Designing a minibinder against a 2'-5' RNA ligase

The target was the 2'-5' RNA ligase from Frondihabitans sp. PAMC 28766.

Target sequence: MDEGRLLTVNATPEEVPAVVSRDLWPVHVTILGNFRVEGALEDVVADYVASLAKHTEAFTMRLGPRAQFGSDLTIPVLLAEHSMFHEMHELLSGEVTRLPGFDACEPSHWASGYRPHATLGSAVDIDDKDMLAIKWLTLASLTGNRAQRLRSIELL

Starting binder sequence: DEEKLKKYKKFFKKTKKEMKDADPKLAYKYFRLYLKFRRVVKKKGENSVEEAEKLIRELRELLEEFKKKEKQ

Folding the sequences together gives this model.
């Protein structure tokens, strides 16, 4: 079984471009951090994401407060604590972690360590207390500084 | 009938544990049924118990399919 691509699952207000530089990535909240599964199972992950999206209503939530993430606490983020993010993470991670070849890049940020947030960056003009409408789920692959949309589904 | 919906939720959770070793296709069928059940409970419609009972019947059929494959 061939090793798969580096994957991530994100929730967004708009459909993300099919290919985008990671520093131009639109505002998003990560649902599943960077991970791999065996390559033959990437379509199964896409099916799980699509099914979740087709059964989840779009919602709006308030960003904040500010925090810093990463091993050196140097990555500025806005916390996005909303029960729907935790629920989506729990539902998807419960299935994805069981797939052959599953490997999370930062396993301490999964399950009880999951902290939904939006990353602050030059391409993203958001701030504390901004409202974010969550309307899409996207499965993307990551190669270097590029993100490729593999599957994107609008919420109900 | 909130008590019935709580029992059905417990049955979904028990079935997931019984099917922990299911192949990906069976696991995916369970996932879809659970998502449908979650929406039925969340909407709290007048027909929620009847809709949930239909999903419970589908879940029982799925569990039987899993058990049959285990014996093979």

All structures and all rises and falls in binding described here were computed, and none was checked by experiment.

1. The first mutant changed the binder's F to W at position 31, R to K at 38 and R to V at 39. F31 had rested on target Y48, S51, L91 and E95, R38 on target E87 and L91, and R39 on target H55. Predicted affinity decreased, so the starting design remained the incumbent, the best so far. No reliable pose emerged to single out a cause.

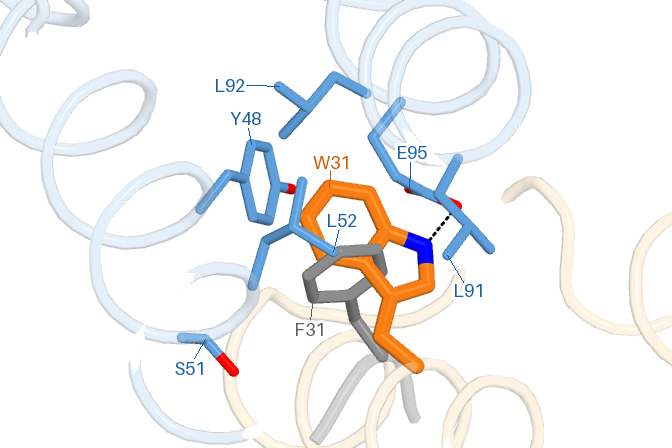
F to W at position 31 near target Y48, L91 and E95, with the old side chain gray, the new one orange and target residues blue. Only one of the repeated predictions is pictured each time, with dashes for its possible hydrogen bonds; the text follows the consensus of the predictions, so the two can differ.

2. Next came K to R at position 20 and L to F at 35. K20 had made a backbone hydrogen bond with target R98, while L35 lay against target S51, L52 and H55. Predicted affinity fell. The binder could not be placed confidently, perhaps because the ring crowded its site.

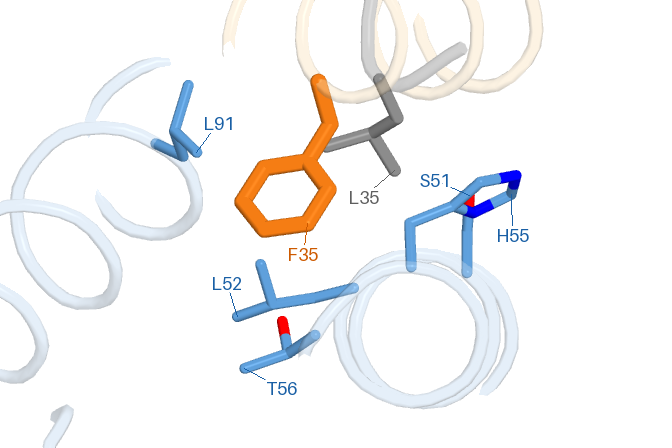
L to F at position 35, with target S51, L52 and H55.

3. A lone substitution, K to D at position 36, replaced a lysine that grazed target H55. Predicted affinity increased, making this the incumbent. D36 hydrogen-bonded to that histidine, which apparently outweighed the loss of binder R39's packing against it.

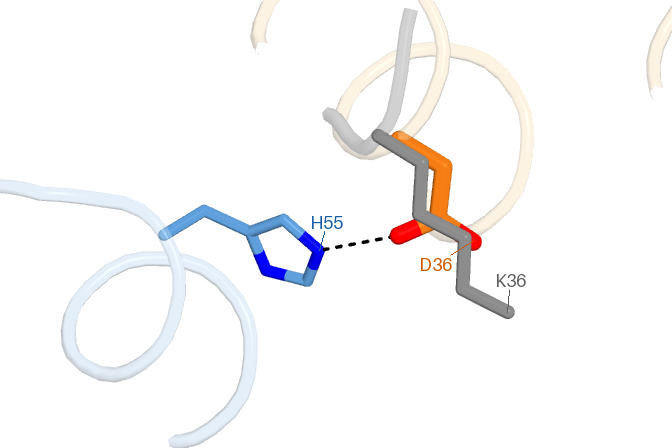
K to D at position 36 beside target H55.

4. R to Y at position 39 altered a residue now only brushing target H55. Predicted affinity was essentially unchanged, and the incumbent stayed. The tyrosine reached target L156, but binder K42 lost its salt bridge to target E87, possibly an even trade.

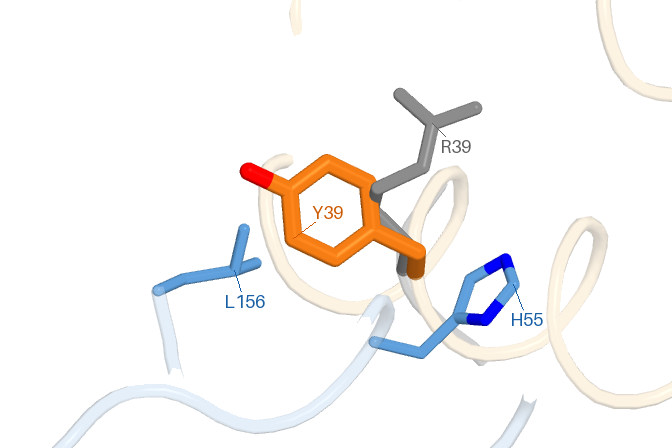
R to Y at position 39, with target H55 and L156.

5. This mutant combined K to R at position 16, K to D at 17 and K to R at 67. Only K16 had a steady contact, a salt bridge to target E95 near the like-charged R98. Predicted affinity rose, and all three were kept. R16 retained the bridge and packed against both target residues, a plausible contribution. Binder R39 also engaged target K54 and H55, while binder M19 and K20 lost backbone hydrogen bonds to target R98.

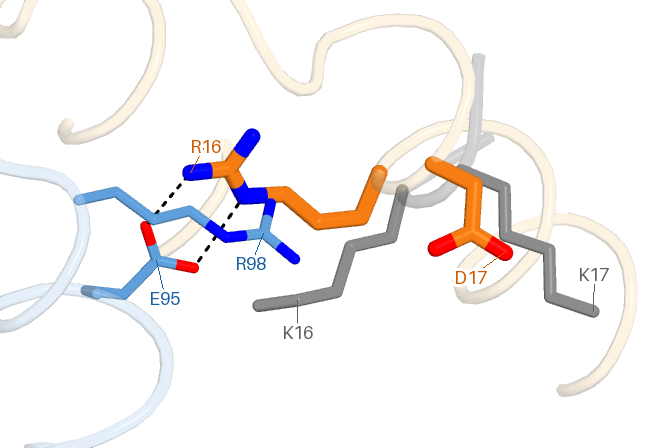
K to R at position 16 and K to D at 17, with target E95 and R98.

6. Y to M at position 28 came with R to E at 32 and R to M at 39. Y28 had contacted target D47, Y48 and S51, R32 had grazed that serine, and R39 had hydrogen-bonded to target K54 and H55. An increase in predicted affinity made this the incumbent. M28 lay against target D47 and Y48, M39 against target H55, and E32 hydrogen-bonded to target S51. The glutamate may have replaced the tyrosine's bond to the serine, though no substitution was tested alone.

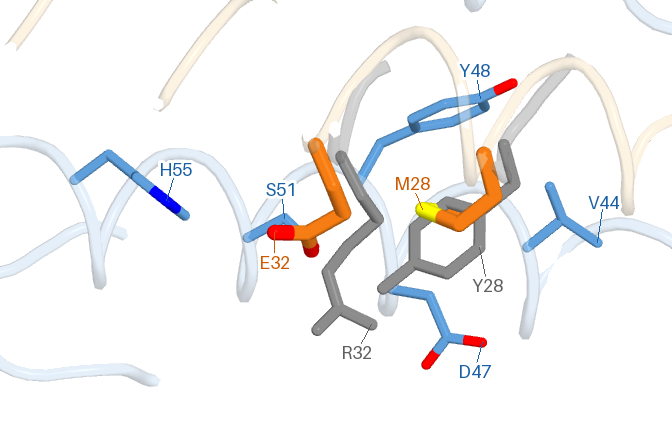
Y to M at position 28 and R to E at 32, with target D47, Y48 and S51.

7. D to I at position 17 was paired with Y to R at 34. D17 had skimmed target R98, and Y34 had leaned on target L91. Predicted affinity held steady, and neither was adopted. R34 still packed against the leucine, suggesting that an arginine's hydrocarbon stem could stand in for the ring.

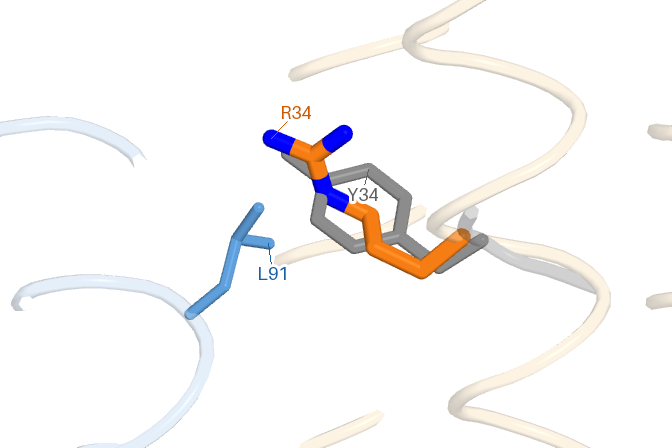
Y to R at position 34 beside target L91.

8. F to I at position 31 and L to D at 35 altered residues that together covered target Y48, S51, L52, H55, L91 and E95. Predicted affinity decreased sharply. No dependable pose was found. Removing a ring and putting a charge against leucines probably both hurt, since burying a carboxylate strips away its water.

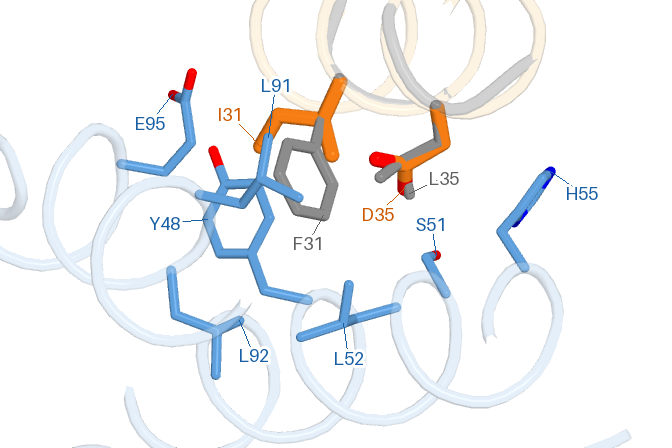
F to I at position 31 and L to D at 35, laid onto the incumbent's pose near target Y48, L52 and L91.

9. L to V at position 35 shortened a side chain touching target S51, L52, H55 and L91. Predicted affinity barely moved, so leucine stayed. Valine kept all but the serine contact. Binder E32 and D36 lost their hydrogen bonds, but new contacts with target S83, M84 and E90 may have compensated.

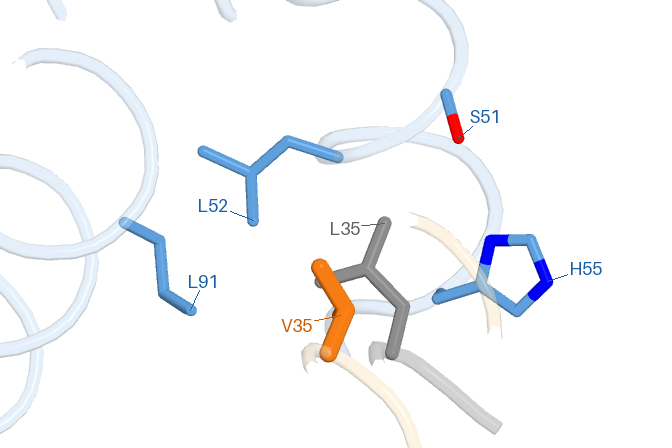
L to V at position 35, with target S51, L52, H55 and L91.

10. P to D at position 24 accompanied K to R at 42. P24 had rested on target V44, and K42 had formed a salt bridge with target E87. Predicted affinity increased, and both were carried forward. D24 made only glancing contacts, whereas R42 kept the bridge, packed against target M84 and E87, and hydrogen-bonded to the backbone of target H55. Binder R38 also gained a bridge to target E90. Arginine's broad guanidinium group plausibly helped, although its effect was not isolated.

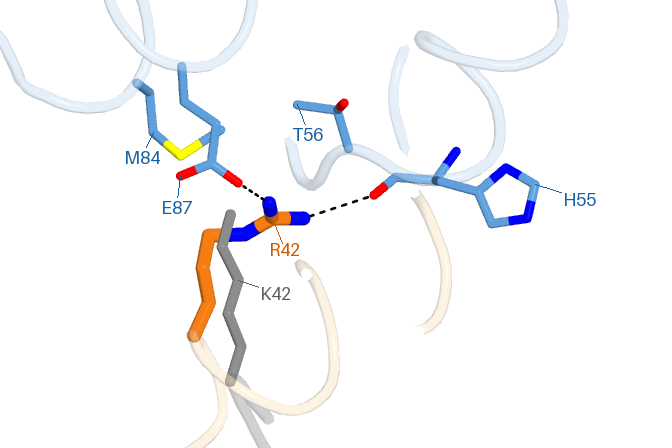
K to R at position 42, with target H55, M84 and E87.

11. R to F at position 16 was tried with K to R at 29. R16 had bridged to target E95 and lain along target R98, while K29 had no lasting partner. The result was lower predicted affinity. F16 contacted target G94 and R98, and R29 stayed unengaged. Losing the salt bridge was a likely cost, alongside contacts lost by binder R38 and R42.

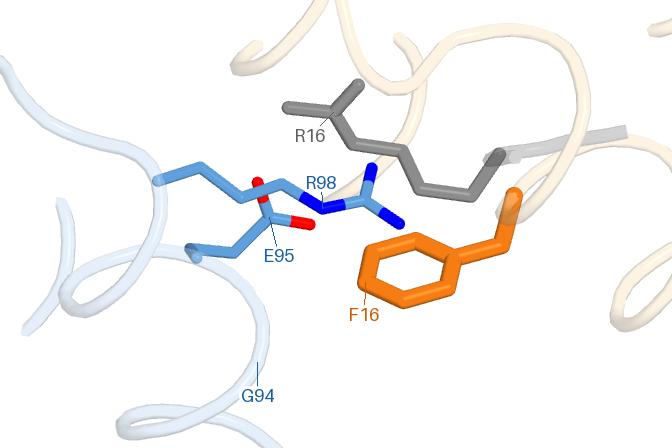
R to F at position 16, with target G94, E95 and R98.

12. This mutant carried F to L at position 31, E to K at 32 and L to I at 35. F31 and L35 had covered the patch around target L91, and E32 had hydrogen-bonded to target S51. Predicted affinity dropped steeply. With no trustworthy pose, reshaped packing and the charge reversal both remained possible causes.

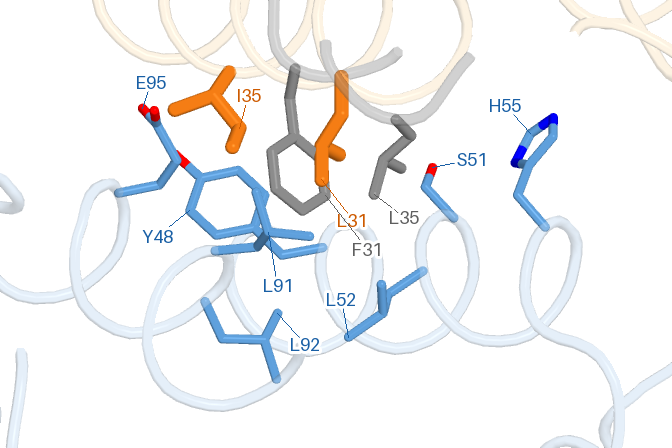
F to L at position 31 and L to I at 35, with target Y48, S51 and L91.

13. D to N at position 17 and R to Q at 42 neutralized residues that formed salt bridges with target R98 and E87, respectively. A decrease in predicted affinity followed. N17 had no stable contact and Q42 scarcely reached target E87, suggesting that at least one of the charged side chains mattered.

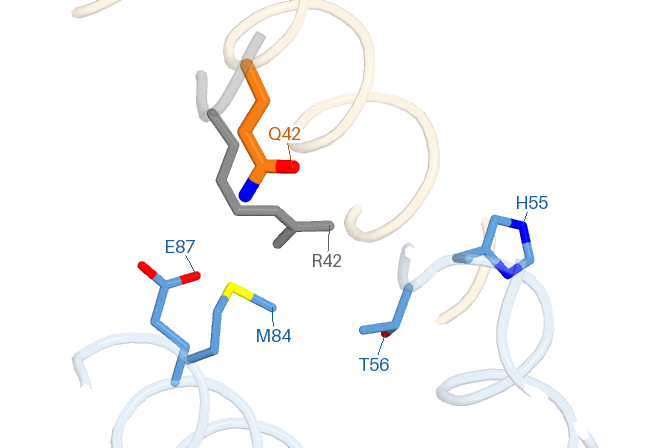
R to Q at position 42, with target H55, M84 and E87.

14. F to G at position 31 removed the ring lying on target Y48, S51, L91 and E95. Predicted affinity decreased greatly. No convincing pose remained. Glycine presumably left the patch uncovered and may also have loosened the binder's second helix.

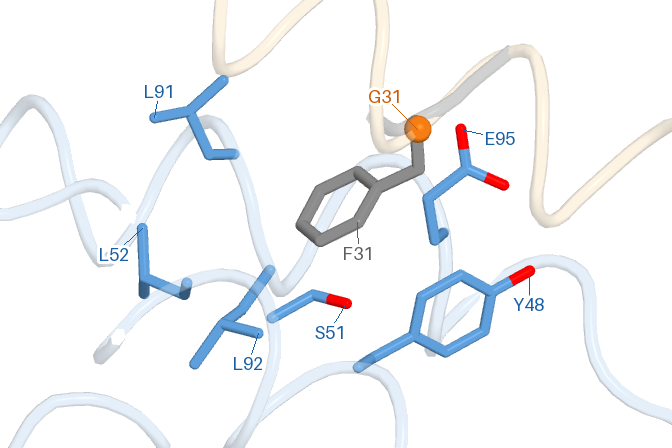
F to G at position 31, laid onto the incumbent's pose near target Y48, S51, L91 and E95.

15. A to R at position 27 enlarged a residue in faint contact with target Y48 and E95. Predicted affinity fell a long way. R27 bridged to target E95 but sat near the positive target R98, while binder R16 and K13 lost their bridges to target E95 and E90, respectively. The new pairing seemingly displaced more than it added.

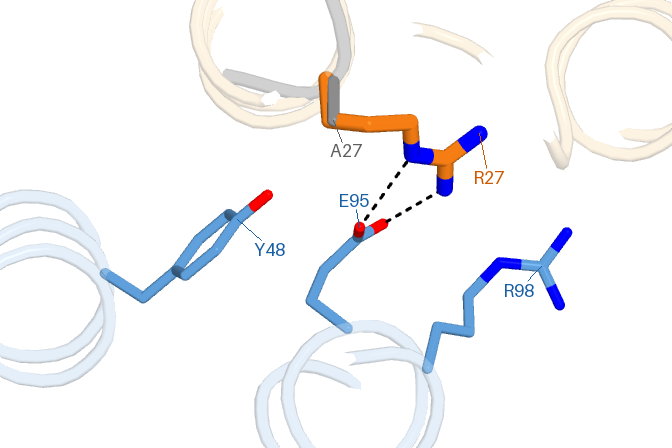
A to R at position 27, with target Y48, E95 and R98.

16. R to D at position 16 and A to D at 27 replaced target E95's salt-bridge partner and the alanine beside it. The decrease in predicted affinity was large. D16 paired with target R98 and D27 hydrogen-bonded to target Y48, but target E95 now faced a like charge. That repulsion, plus bridges lost by binder K13, D17 and R38, probably outweighed the gains.

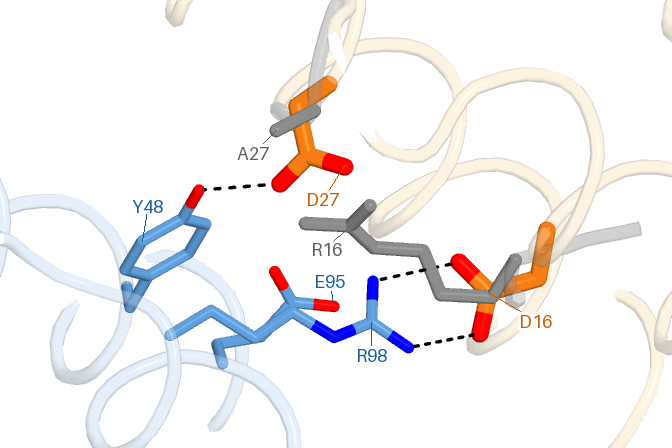
R to D at position 16 and A to D at 27, with target Y48, E95 and R98.

17. L to M at position 35, M to H at 39 and R to I at 42 changed residues that all touched target H55. Predicted affinity declined steeply. M35 retained most of the leucine's packing, but H39 and I42 had no steady partners, so this end of the helix likely lost its hold.

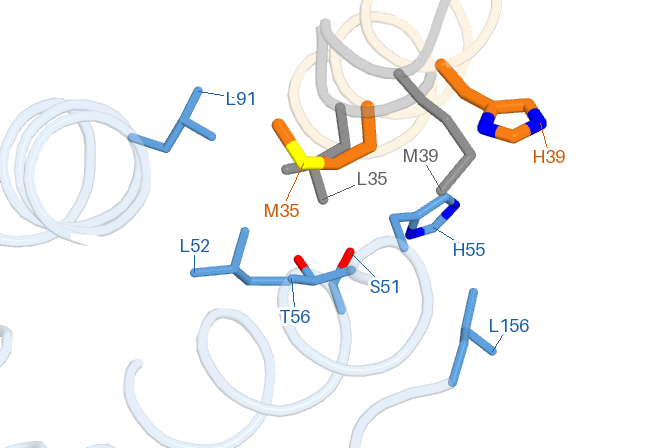
L to M at position 35 and M to H at 39, with target L52, H55 and L91.

18. F to M at position 31 exchanged the ring on target Y48, S51, L91 and E95 for a flexible chain. Predicted affinity was far lower. M31 touched target Y48, L52 and L91, while binder D36 and R42 lost hydrogen bonds to target H55. Hydrophobicity alone seemed insufficient without phenylalanine's shape.

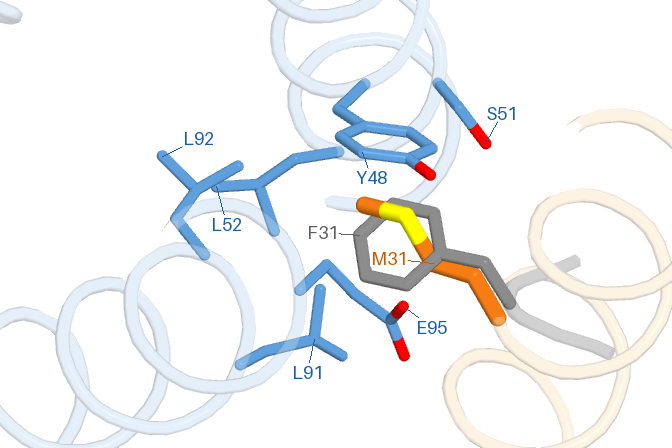
F to M at position 31, with target Y48, L52 and L91.

The best design overall was mutant 10, which accumulated the substitutions of mutants 3, 5, 6 and 10. Its interface was modelled confidently, and its predicted affinity was far above the starting design's.

Final sequence: DEEKLKKYKKFFKKTRDEMKDADDKLAMKYFELYLDFRMVVRKKGENSVEEAEKLIRELRELLEEFRKKEKQ

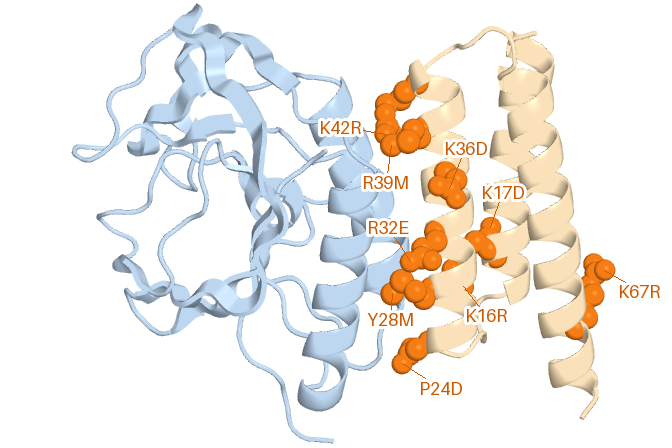
The final complex, with the target pale blue, the binder pale orange and side chains that differ from the start as orange spheres.

The predictions favored a hydrophobic center on the binder's second helix, covering target Y48, L52 and L91. Position 31 called for phenylalanine, as every mutant replacing it fared worse, while 35 accepted leucine or valine. Methionines at 28 and 39 flanked this center, and E32 and D36 hydrogen-bonded to target S51 and H55, though only D36 showed a benefit in isolation.

At the edges, the predictions favored complementary charges: binder R16 facing target E95, R38 and R42 facing target E87, and K13 and R38 facing target E90. Binder D17 paired with target R98, with less evidence that it was needed. The changes to avoid were losing the positive charge at 16 or 42, putting a charge at 35, and replacing the small A27 with a charged residue, although all but arginine at 27 were judged in combination with other substitutions.